A nanobody against Shinella ClpS

The starting design was a 120-residue nanobody, modelled against a mostly helical face of ClpS, the ATP-dependent Clp protease adapter protein from Shinella.

Target sequence: MSNGDTVLTPKTTVKPKLERPRLYKVILVNDDYTPREFVVLVLKAVFGMSEETSHRVMLTAHKMGTSVVVVCARDIAETKAKEATDLAKEAGFPLLFQTEPEE

Starting nanobody: EVQLVESGGGLVQAGGSLRLSCAASGFTTTPKLMTWYRQAPGKEREWVAAIFKNGITGYADSVKGRFTISRDNSKNTVYLQMNSLKPEDTAVYYCNVPNRDSSGRPRGYWGQGTQVTVSS

Modelled complex:
Amino acid sequence: MSNGDTVLTPKTTVKPKLERPRLYKVILVNDDYTPREFVVLVLKAVFGMSEETSHRVMLTAHKMGTSVVVVCARDIAETKAKEATDLAKEAGFPLLFQTEPEE
Amino acid sequence: EVQLVESGGGLVQAGGSLRLSCAASGFTTTPKLMTWYRQAPGKEREWVAAIFKNGITGYADSVKGRFTISRDNSKNTVYLQMNSLKPEDTAVYYCNVPNRDSSGRPRGYWGQGTQVTVSS
Repeated sequence: MSNGDTVLTPKTTVKPKLERPRLYKVILVNDDYTPREFVVLVLKAVFGMSEETSHRVMLTAHKMGTSVVVVCARDIAETKAKEATDLAKEAGFPLLFQTEPEE
Repeated sequence: EVQLVESGGGLVQAGGSLRLSCAASGFTTTPKLMTWYRQAPGKEREWVAAIFKNGITGYADSVKGRFTISRDNSKNTVYLQMNSLKPEDTAVYYCNVPNRDSSGRPRGYWGQGTQVTVSS
């Protein structure tokens, strides 16, 4: 049985291996058909960007093919990307927002 | 039943002004987005301006600085103030409100349009 109880059971309620939630990027994908000012409108309305930031993100996508819009939790990123893409579809434009994990 | 009724079109000299209205009825909730499009003869329909329920707006480059979109949420009505009109603005102007059908697929509602003619 216990022989001079010098061994203490560790009092660990949680031994954390703290894992941060994986974040996701929302990515604006450039196309040649969506009016630039419509892209700016979507960035303002769905992602809460200022006029100036929206233009900068739109121009980056035009120049580079894509631009990172936001990095956030997966469910928020997917919801926002779908909301923005659906607005464009309803307006008759092929504008696309995608999600991908951030490393 | 959803209805969109545009009004305010007409004939105007270049440099003149018109104010379009679109009254939306039959919606159970205030539309999130209200939009103006236009279509000139022989051309594809063109996005002109849009306004969200919270007042965020956007304008096509061809009309920015000349047109102002606004809305009255209590009346589900969207307006387009068109100043400094040019012959190139001649078109049928359409009001649009997005909505979903019973299957959840996006579906837009359209008015029948109002003619704007700008003579030089």

Residues are numbered sequentially along each chain, not by an antibody scheme. The structures and binding effects described here, however plausible, were computed and never measured.

The nanobody used its framework as well as its loops. Framework Trp47 lay against target Pro35, Glu37, Phe38 and Phe93, and Tyr37 hydrogen-bonded to the backbone of target Ala91. In CDR2, Phe52 covered target Leu41, Ala45 and Leu87, with Ile56 and Thr57 beside target Lys44. In CDR3, Pro98 and Pro106 rested on target Glu90. Salt bridges joined binder Lys32, Lys64 and Arg100 to target Glu83, Glu37 and Asp86, respectively. This design was the first running best.

Mutant 1. With I56L+G58W, both in CDR2, predicted binding was far weaker. The nanobody adopted a different pose, in which Trp58 lay against target Ala45, Val46, Glu83 and Leu87, whereas the glycine had only grazed target Leu41. Position 56 gave up target Lys44 and Ala45 for a faint touch on Leu87. The new contacts apparently did not repay the rearrangement, though neither replacement could be blamed alone.

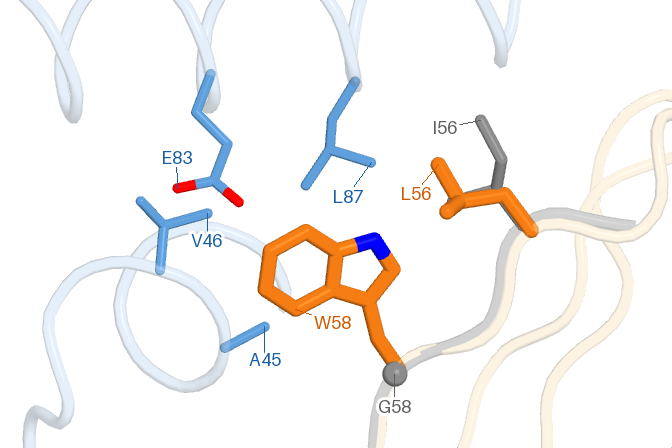
G58W and I56L near target Ala45, Val46, Glu83 and Leu87, with the old binder laid onto the new pose, old side chains in gray, new ones in orange and target residues in blue. Each close-up shows one of several predicted models, with close polar atoms joined by dashes; the description keeps to bonds found in a majority of the models.

Mutant 2. G58Y left predicted binding about unchanged. The pose shifted here too, with the tyrosine meeting target Ala45 and Leu87 and hydrogen-bonding to Glu83. A large ring could thus be accommodated at 58, but in another arrangement that offered no advantage, and the starting design stayed.

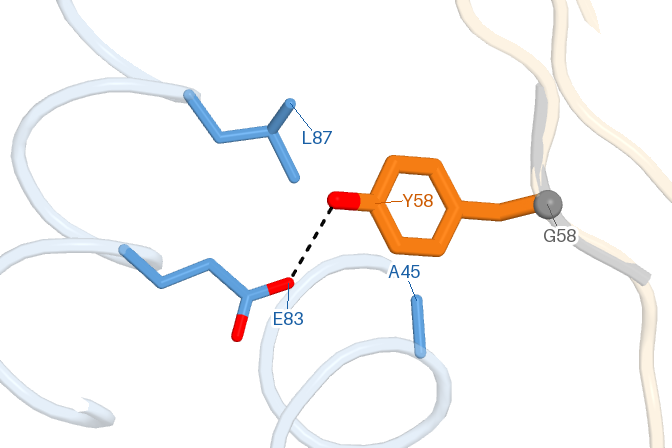
G58Y with target Ala45, Glu83 and Leu87, the old binder laid onto the new pose.

Mutant 3. Y59F, in CDR2, ranked level with the running best and was not kept. Either ring only brushed target Glu37, so the hydroxyl probably had little to do at the interface. Binder Arg100 gained packing against target Asp86, without evident benefit.

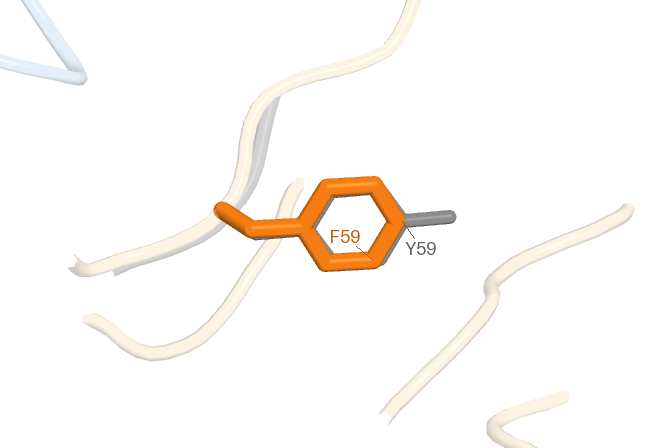
Y59F, with no target residue close enough to be drawn.

Mutant 4. L33V, in CDR1, was expected to hurt. Leucine and valine alike made only marginal contact with target Leu87, but binder Trp47 lost target Pro35 and binder Phe52 lost target Leu87. A new hydrogen bond from binder Asn96 to target Glu90 did not compensate. Leucine's shape may have helped to seat the neighbouring aromatic residues.

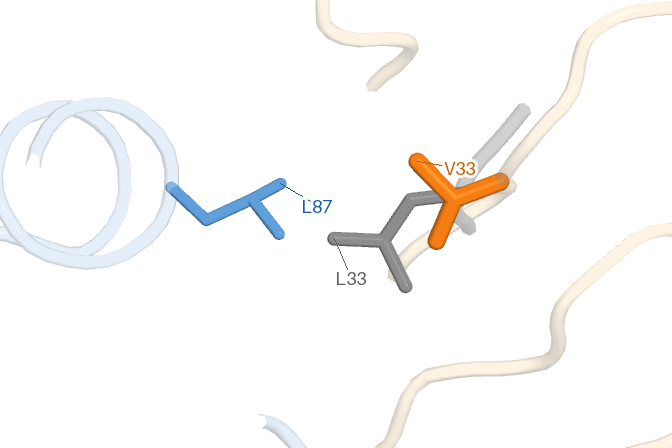
L33V beside target Leu87.

Mutant 5. P98V, in CDR3, improved predicted binding. Proline had rested on target Glu90 alone, while valine also reached Leu87 and Ala91, and the backbone of binder Gly108 gained a hydrogen bond to target Glu90. The branched, nonpolar side chain probably filled this patch better, and removing proline may have let the loop settle. This became the running best.

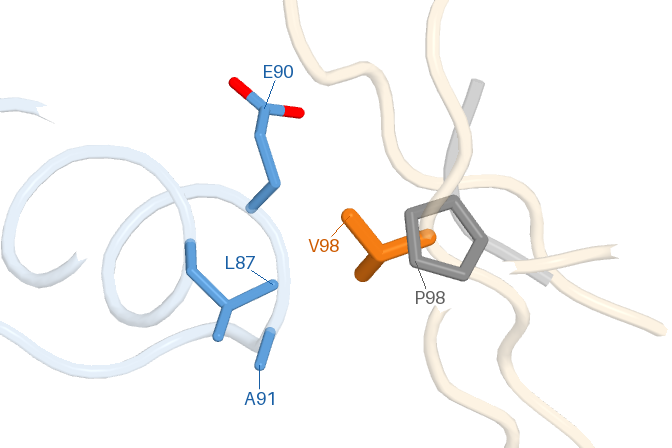
P98V with target Leu87, Glu90 and Ala91.

Mutant 6. A50F+F52M, in CDR2, ranked far lower. No reliable pose emerged, so there were no new contacts to read. Previously, Ala50 had sat just within reach of target Leu41, and Phe52 had covered Leu41, Ala45 and Leu87. Crowding at 50, loss of the ring at 52, or both could have been responsible.

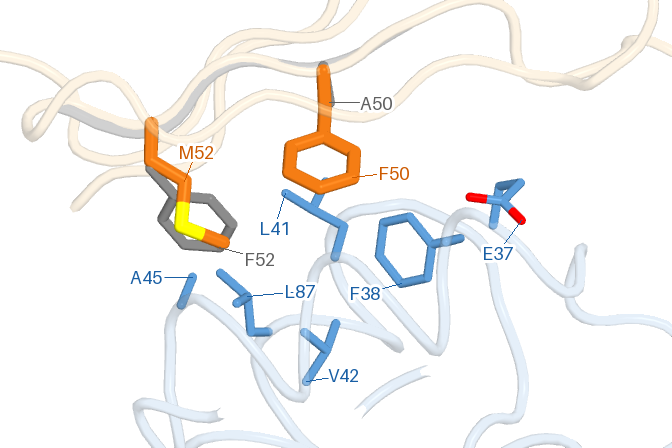
F52M and A50F laid onto the earlier design's pose, near target Glu37, Phe38, Leu41, Val42, Ala45 and Leu87.

Mutant 7. Y59F, now alongside Val98, again made no real difference to predicted binding. The ring stayed at the fringe of target Glu37 with or without its hydroxyl, and tyrosine was retained.

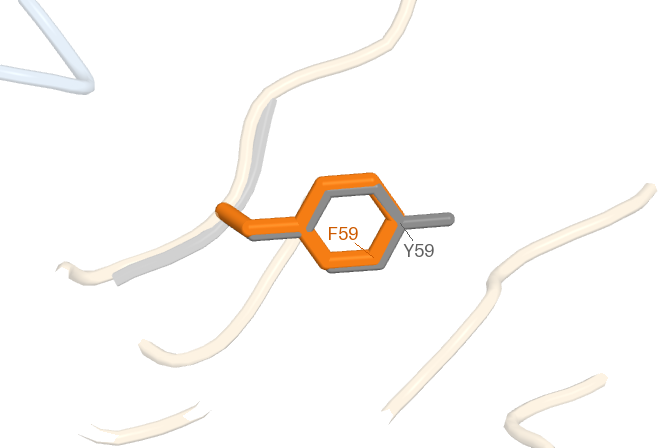
Y59F in the Val98 design, with no target residue near enough to be drawn.

Mutant 8. The T57A+P106F mutant was predicted to bind more tightly. In CDR2, position 57 lost its backbone hydrogen bond to target Lys44 and only skimmed Leu41 and Lys44. In CDR3, Pro106 had by now been resting on target Asp86, and phenylalanine spread across Glu83, Asp86 and Leu87. A broad ring can cover both a leucine and the carbon stems of acidic side chains. That was a plausible source of the gain, though the pair did not isolate it. Both replacements entered the running best.

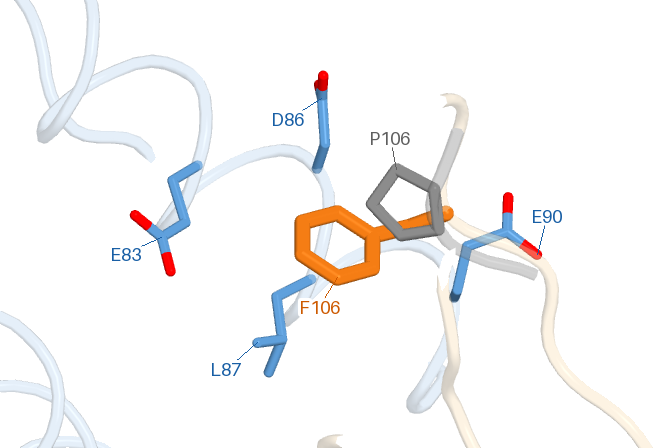
P106F with target Glu83, Asp86, Leu87 and Glu90.

Mutant 9. Predicted binding held roughly steady with R100D+F106I, both in CDR3. Arg100 now only grazed target Glu83, and aspartate made no lasting contact, perhaps explaining why the charge could be reversed. Ile106 kept the phenylalanine's partners and added target Glu90. Binder Asn96 gained a hydrogen bond to the backbone of target Glu90, while binder Leu33 lost target Leu87. Neither replacement was kept.

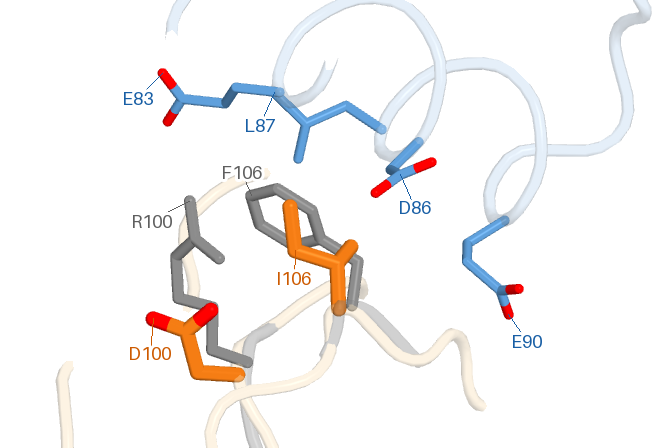
F106I and R100D with target Glu83, Asp86, Leu87 and Glu90.

Mutant 10. L33I+I56K reduced predicted binding. In the running best, Leu33 nestled against target Phe38 and Leu87, but isoleucine only grazed Leu87. Lys56 kept target Ala45 and lost Lys44, whose like charge may have disfavored it. Binder Asn54 gained a hydrogen bond to the backbone of target Ala45, but both replaced positions had lost packing, and either could have contributed.

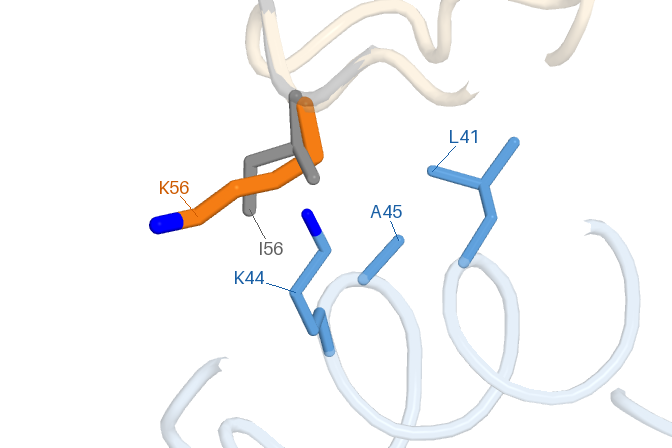
I56K near target Leu41, Lys44 and Ala45.

Mutant 11. V98A+G108T, in CDR3, was expected to hurt greatly. Alanine no longer held the valine's contacts with target Leu87, Glu90 and Ala91. Thr108 leaned on target Glu90 but lacked the glycine's backbone hydrogen bond. Together they removed the interactions that had arrived with P98V, which likely accounted for the drop.

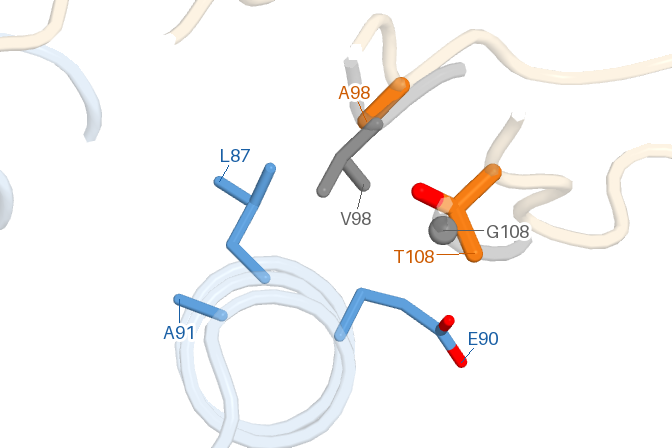
V98A and G108T with target Leu87, Glu90 and Ala91.

Mutant 12. G58D+R100F ranked much lower. Asp58 met target Leu41 and formed a salt bridge with Lys44, but also came close to the like charge of target Glu51. Phe100 found no steady partner. Binder Lys64 lost its salt bridge to target Glu37, while binder Asp61 gained a backbone hydrogen bond to that residue. Since position 100 had tolerated a drastic change before, the aspartate was the likelier cause, though it was not tested alone.

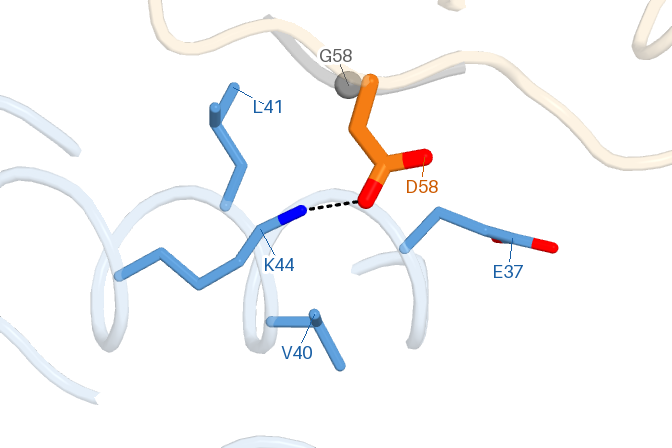
G58D with target Glu37, Val40, Leu41 and Lys44.

Mutant 13. F106K was predicted to bind more weakly. Lysine might seem suited to so acidic a neighbourhood, and it did form a salt bridge with target Glu90. However, it abandoned target Glu83, Asp86 and Leu87. Binder Lys32 and Leu33 also lost target Leu87, and binder Tyr37 lost target Phe93. The charge pair was apparently worth less than the packing it displaced.

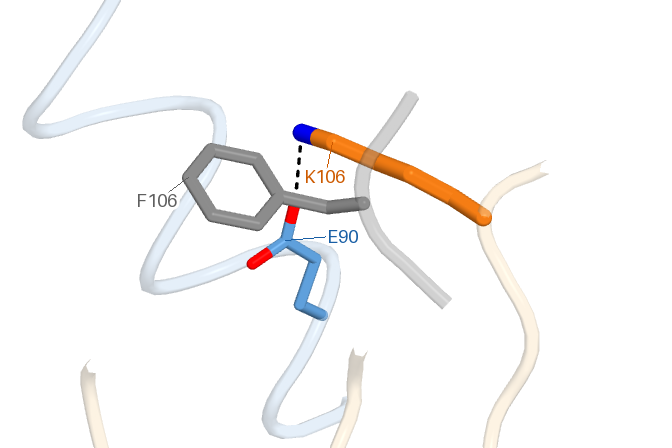
F106K with target Glu90, the old binder laid onto the new pose.

Mutant 14. L33Y made predicted binding much weaker. Tyrosine still reached target Phe38 and Leu87, but the surroundings changed. Binder Lys32 lost target Leu87, binder Tyr37 lost target Phe93, and binder Trp47 lost target Pro35 while gaining Leu41. The larger ring may have wedged its neighbours out of place, again suggesting that this position needed a particular shape.

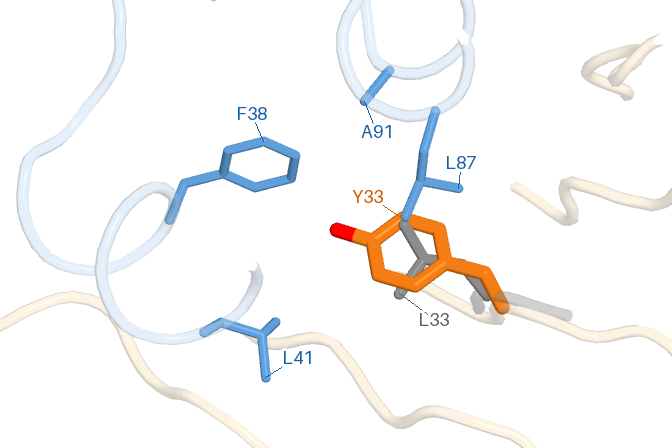
L33Y with target Phe38, Leu41, Leu87 and Ala91.

Mutant 15. F106I alone left predicted binding essentially unchanged. As in mutant 9, isoleucine covered target Glu83, Asp86, Leu87 and Glu90, with the same gain at binder Asn96 and loss at binder Leu33. Nonpolar bulk therefore seemed to matter more than aromaticity, and the matching results suggested that R100D had been nearly neutral. Phe106 stayed.

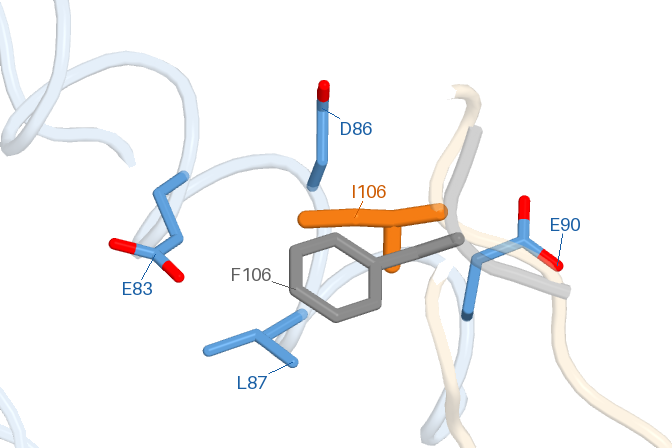
F106I with target Glu83, Asp86, Leu87 and Glu90.

Mutant 16. A57G, in CDR2, ranked alongside the running best. Glycine skimmed target Leu41 and Lys44 just as alanine had, so the methyl group appeared to contribute little. Alanine was retained.

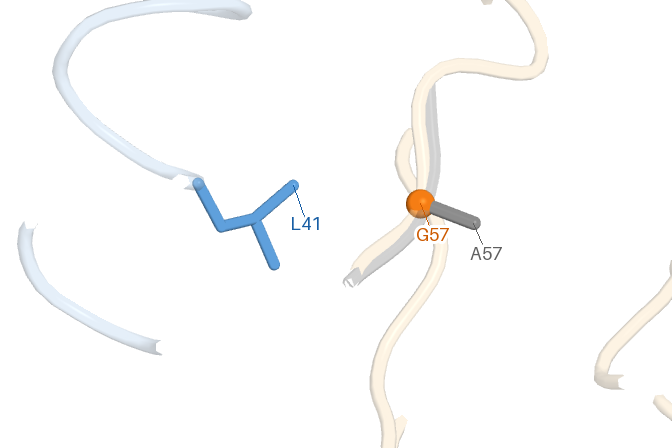
A57G near target Leu41.

Mutant 17. With G58T+F106P, predicted binding was sharply reduced. The mutant could not be placed reliably on the target, so contacts could not explain the result. It removed the ring that had covered target Glu83, Asp86 and Leu87 and added a branched side chain near Leu41. Proline at 106 had been compatible with a defined pose earlier, which pointed tentatively to Thr58 or to the combination.

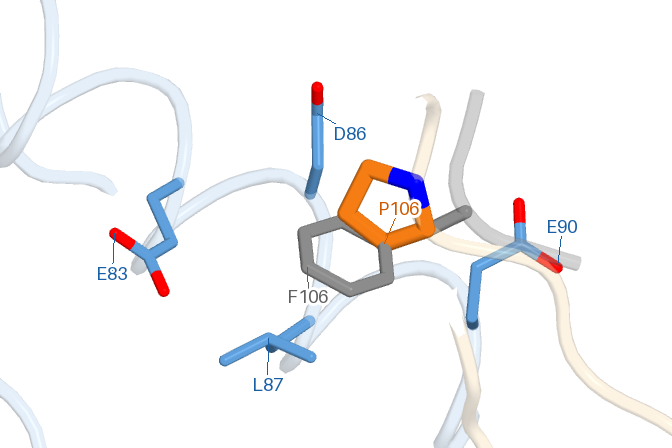
F106P with target Glu83, Asp86, Leu87 and Glu90.

Mutant 18. A57V+Y59R, in CDR2, had no appreciable effect on predicted binding. Valine restored the backbone hydrogen bond to target Lys44, while arginine, like tyrosine, only brushed target Glu37 despite its opposite charge. Both positions seemed permissive, and neither replacement was kept.

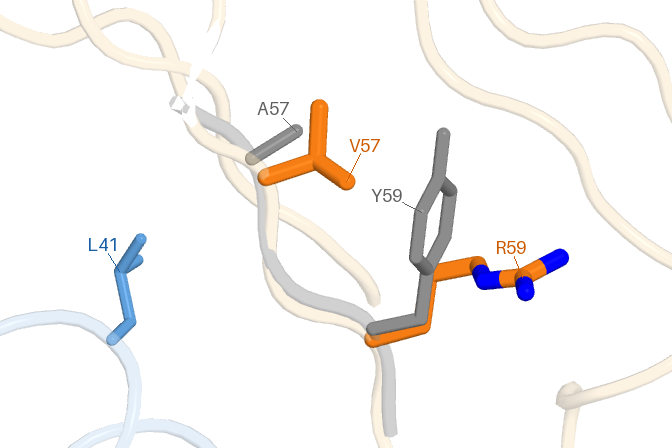
A57V and Y59R near target Leu41.

The best design overall was mutant 8, carrying T57A+P98V+P106F. It ranked far higher than the start, and its interface was predicted with confidence.

Final nanobody: EVQLVESGGGLVQAGGSLRLSCAASGFTTTPKLMTWYRQAPGKEREWVAAIFKNGIAGYADSVKGRFTISRDNSKNTVYLQMNSLKPEDTAVYYCNVVNRDSSGRFRGYWGQGTQVTVSS

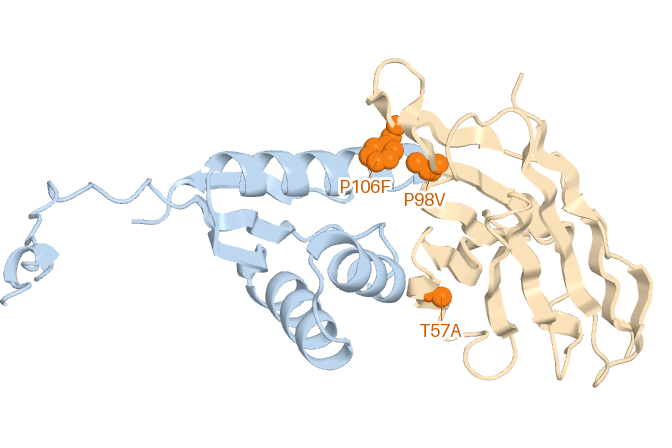
The final complex, with the target in pale blue, the binder in pale orange and the side chains that differ from the start as orange spheres.

What the predictions favored against this target was well-fitted nonpolar packing around its Leu87, where binder Lys32, Leu33, Phe52, Val98 and Phe106 converged. They favored valine over proline at 98, a bulky nonpolar residue such as phenylalanine or isoleucine at 106, and leucine at 33. Binder Phe52 and Ile56 covered the target from Leu41 to Val46, and Gly108 supplied a backbone hydrogen bond to target Glu90, although these were only ever replaced in pairs. Binder Trp47, Tyr37 and the salt bridges from Lys32 and Lys64 also carried the modelled interface, but those residues were never varied.

Binder positions 57, 59 and probably 100 allowed some freedom. The predictions argued against β-branched or aromatic residues at 33, and against trading packing for a salt bridge at 106. They also favored leaving glycine at 58, where tyrosine merely broke even in another pose and every other replacement belonged to a pair that ranked far lower.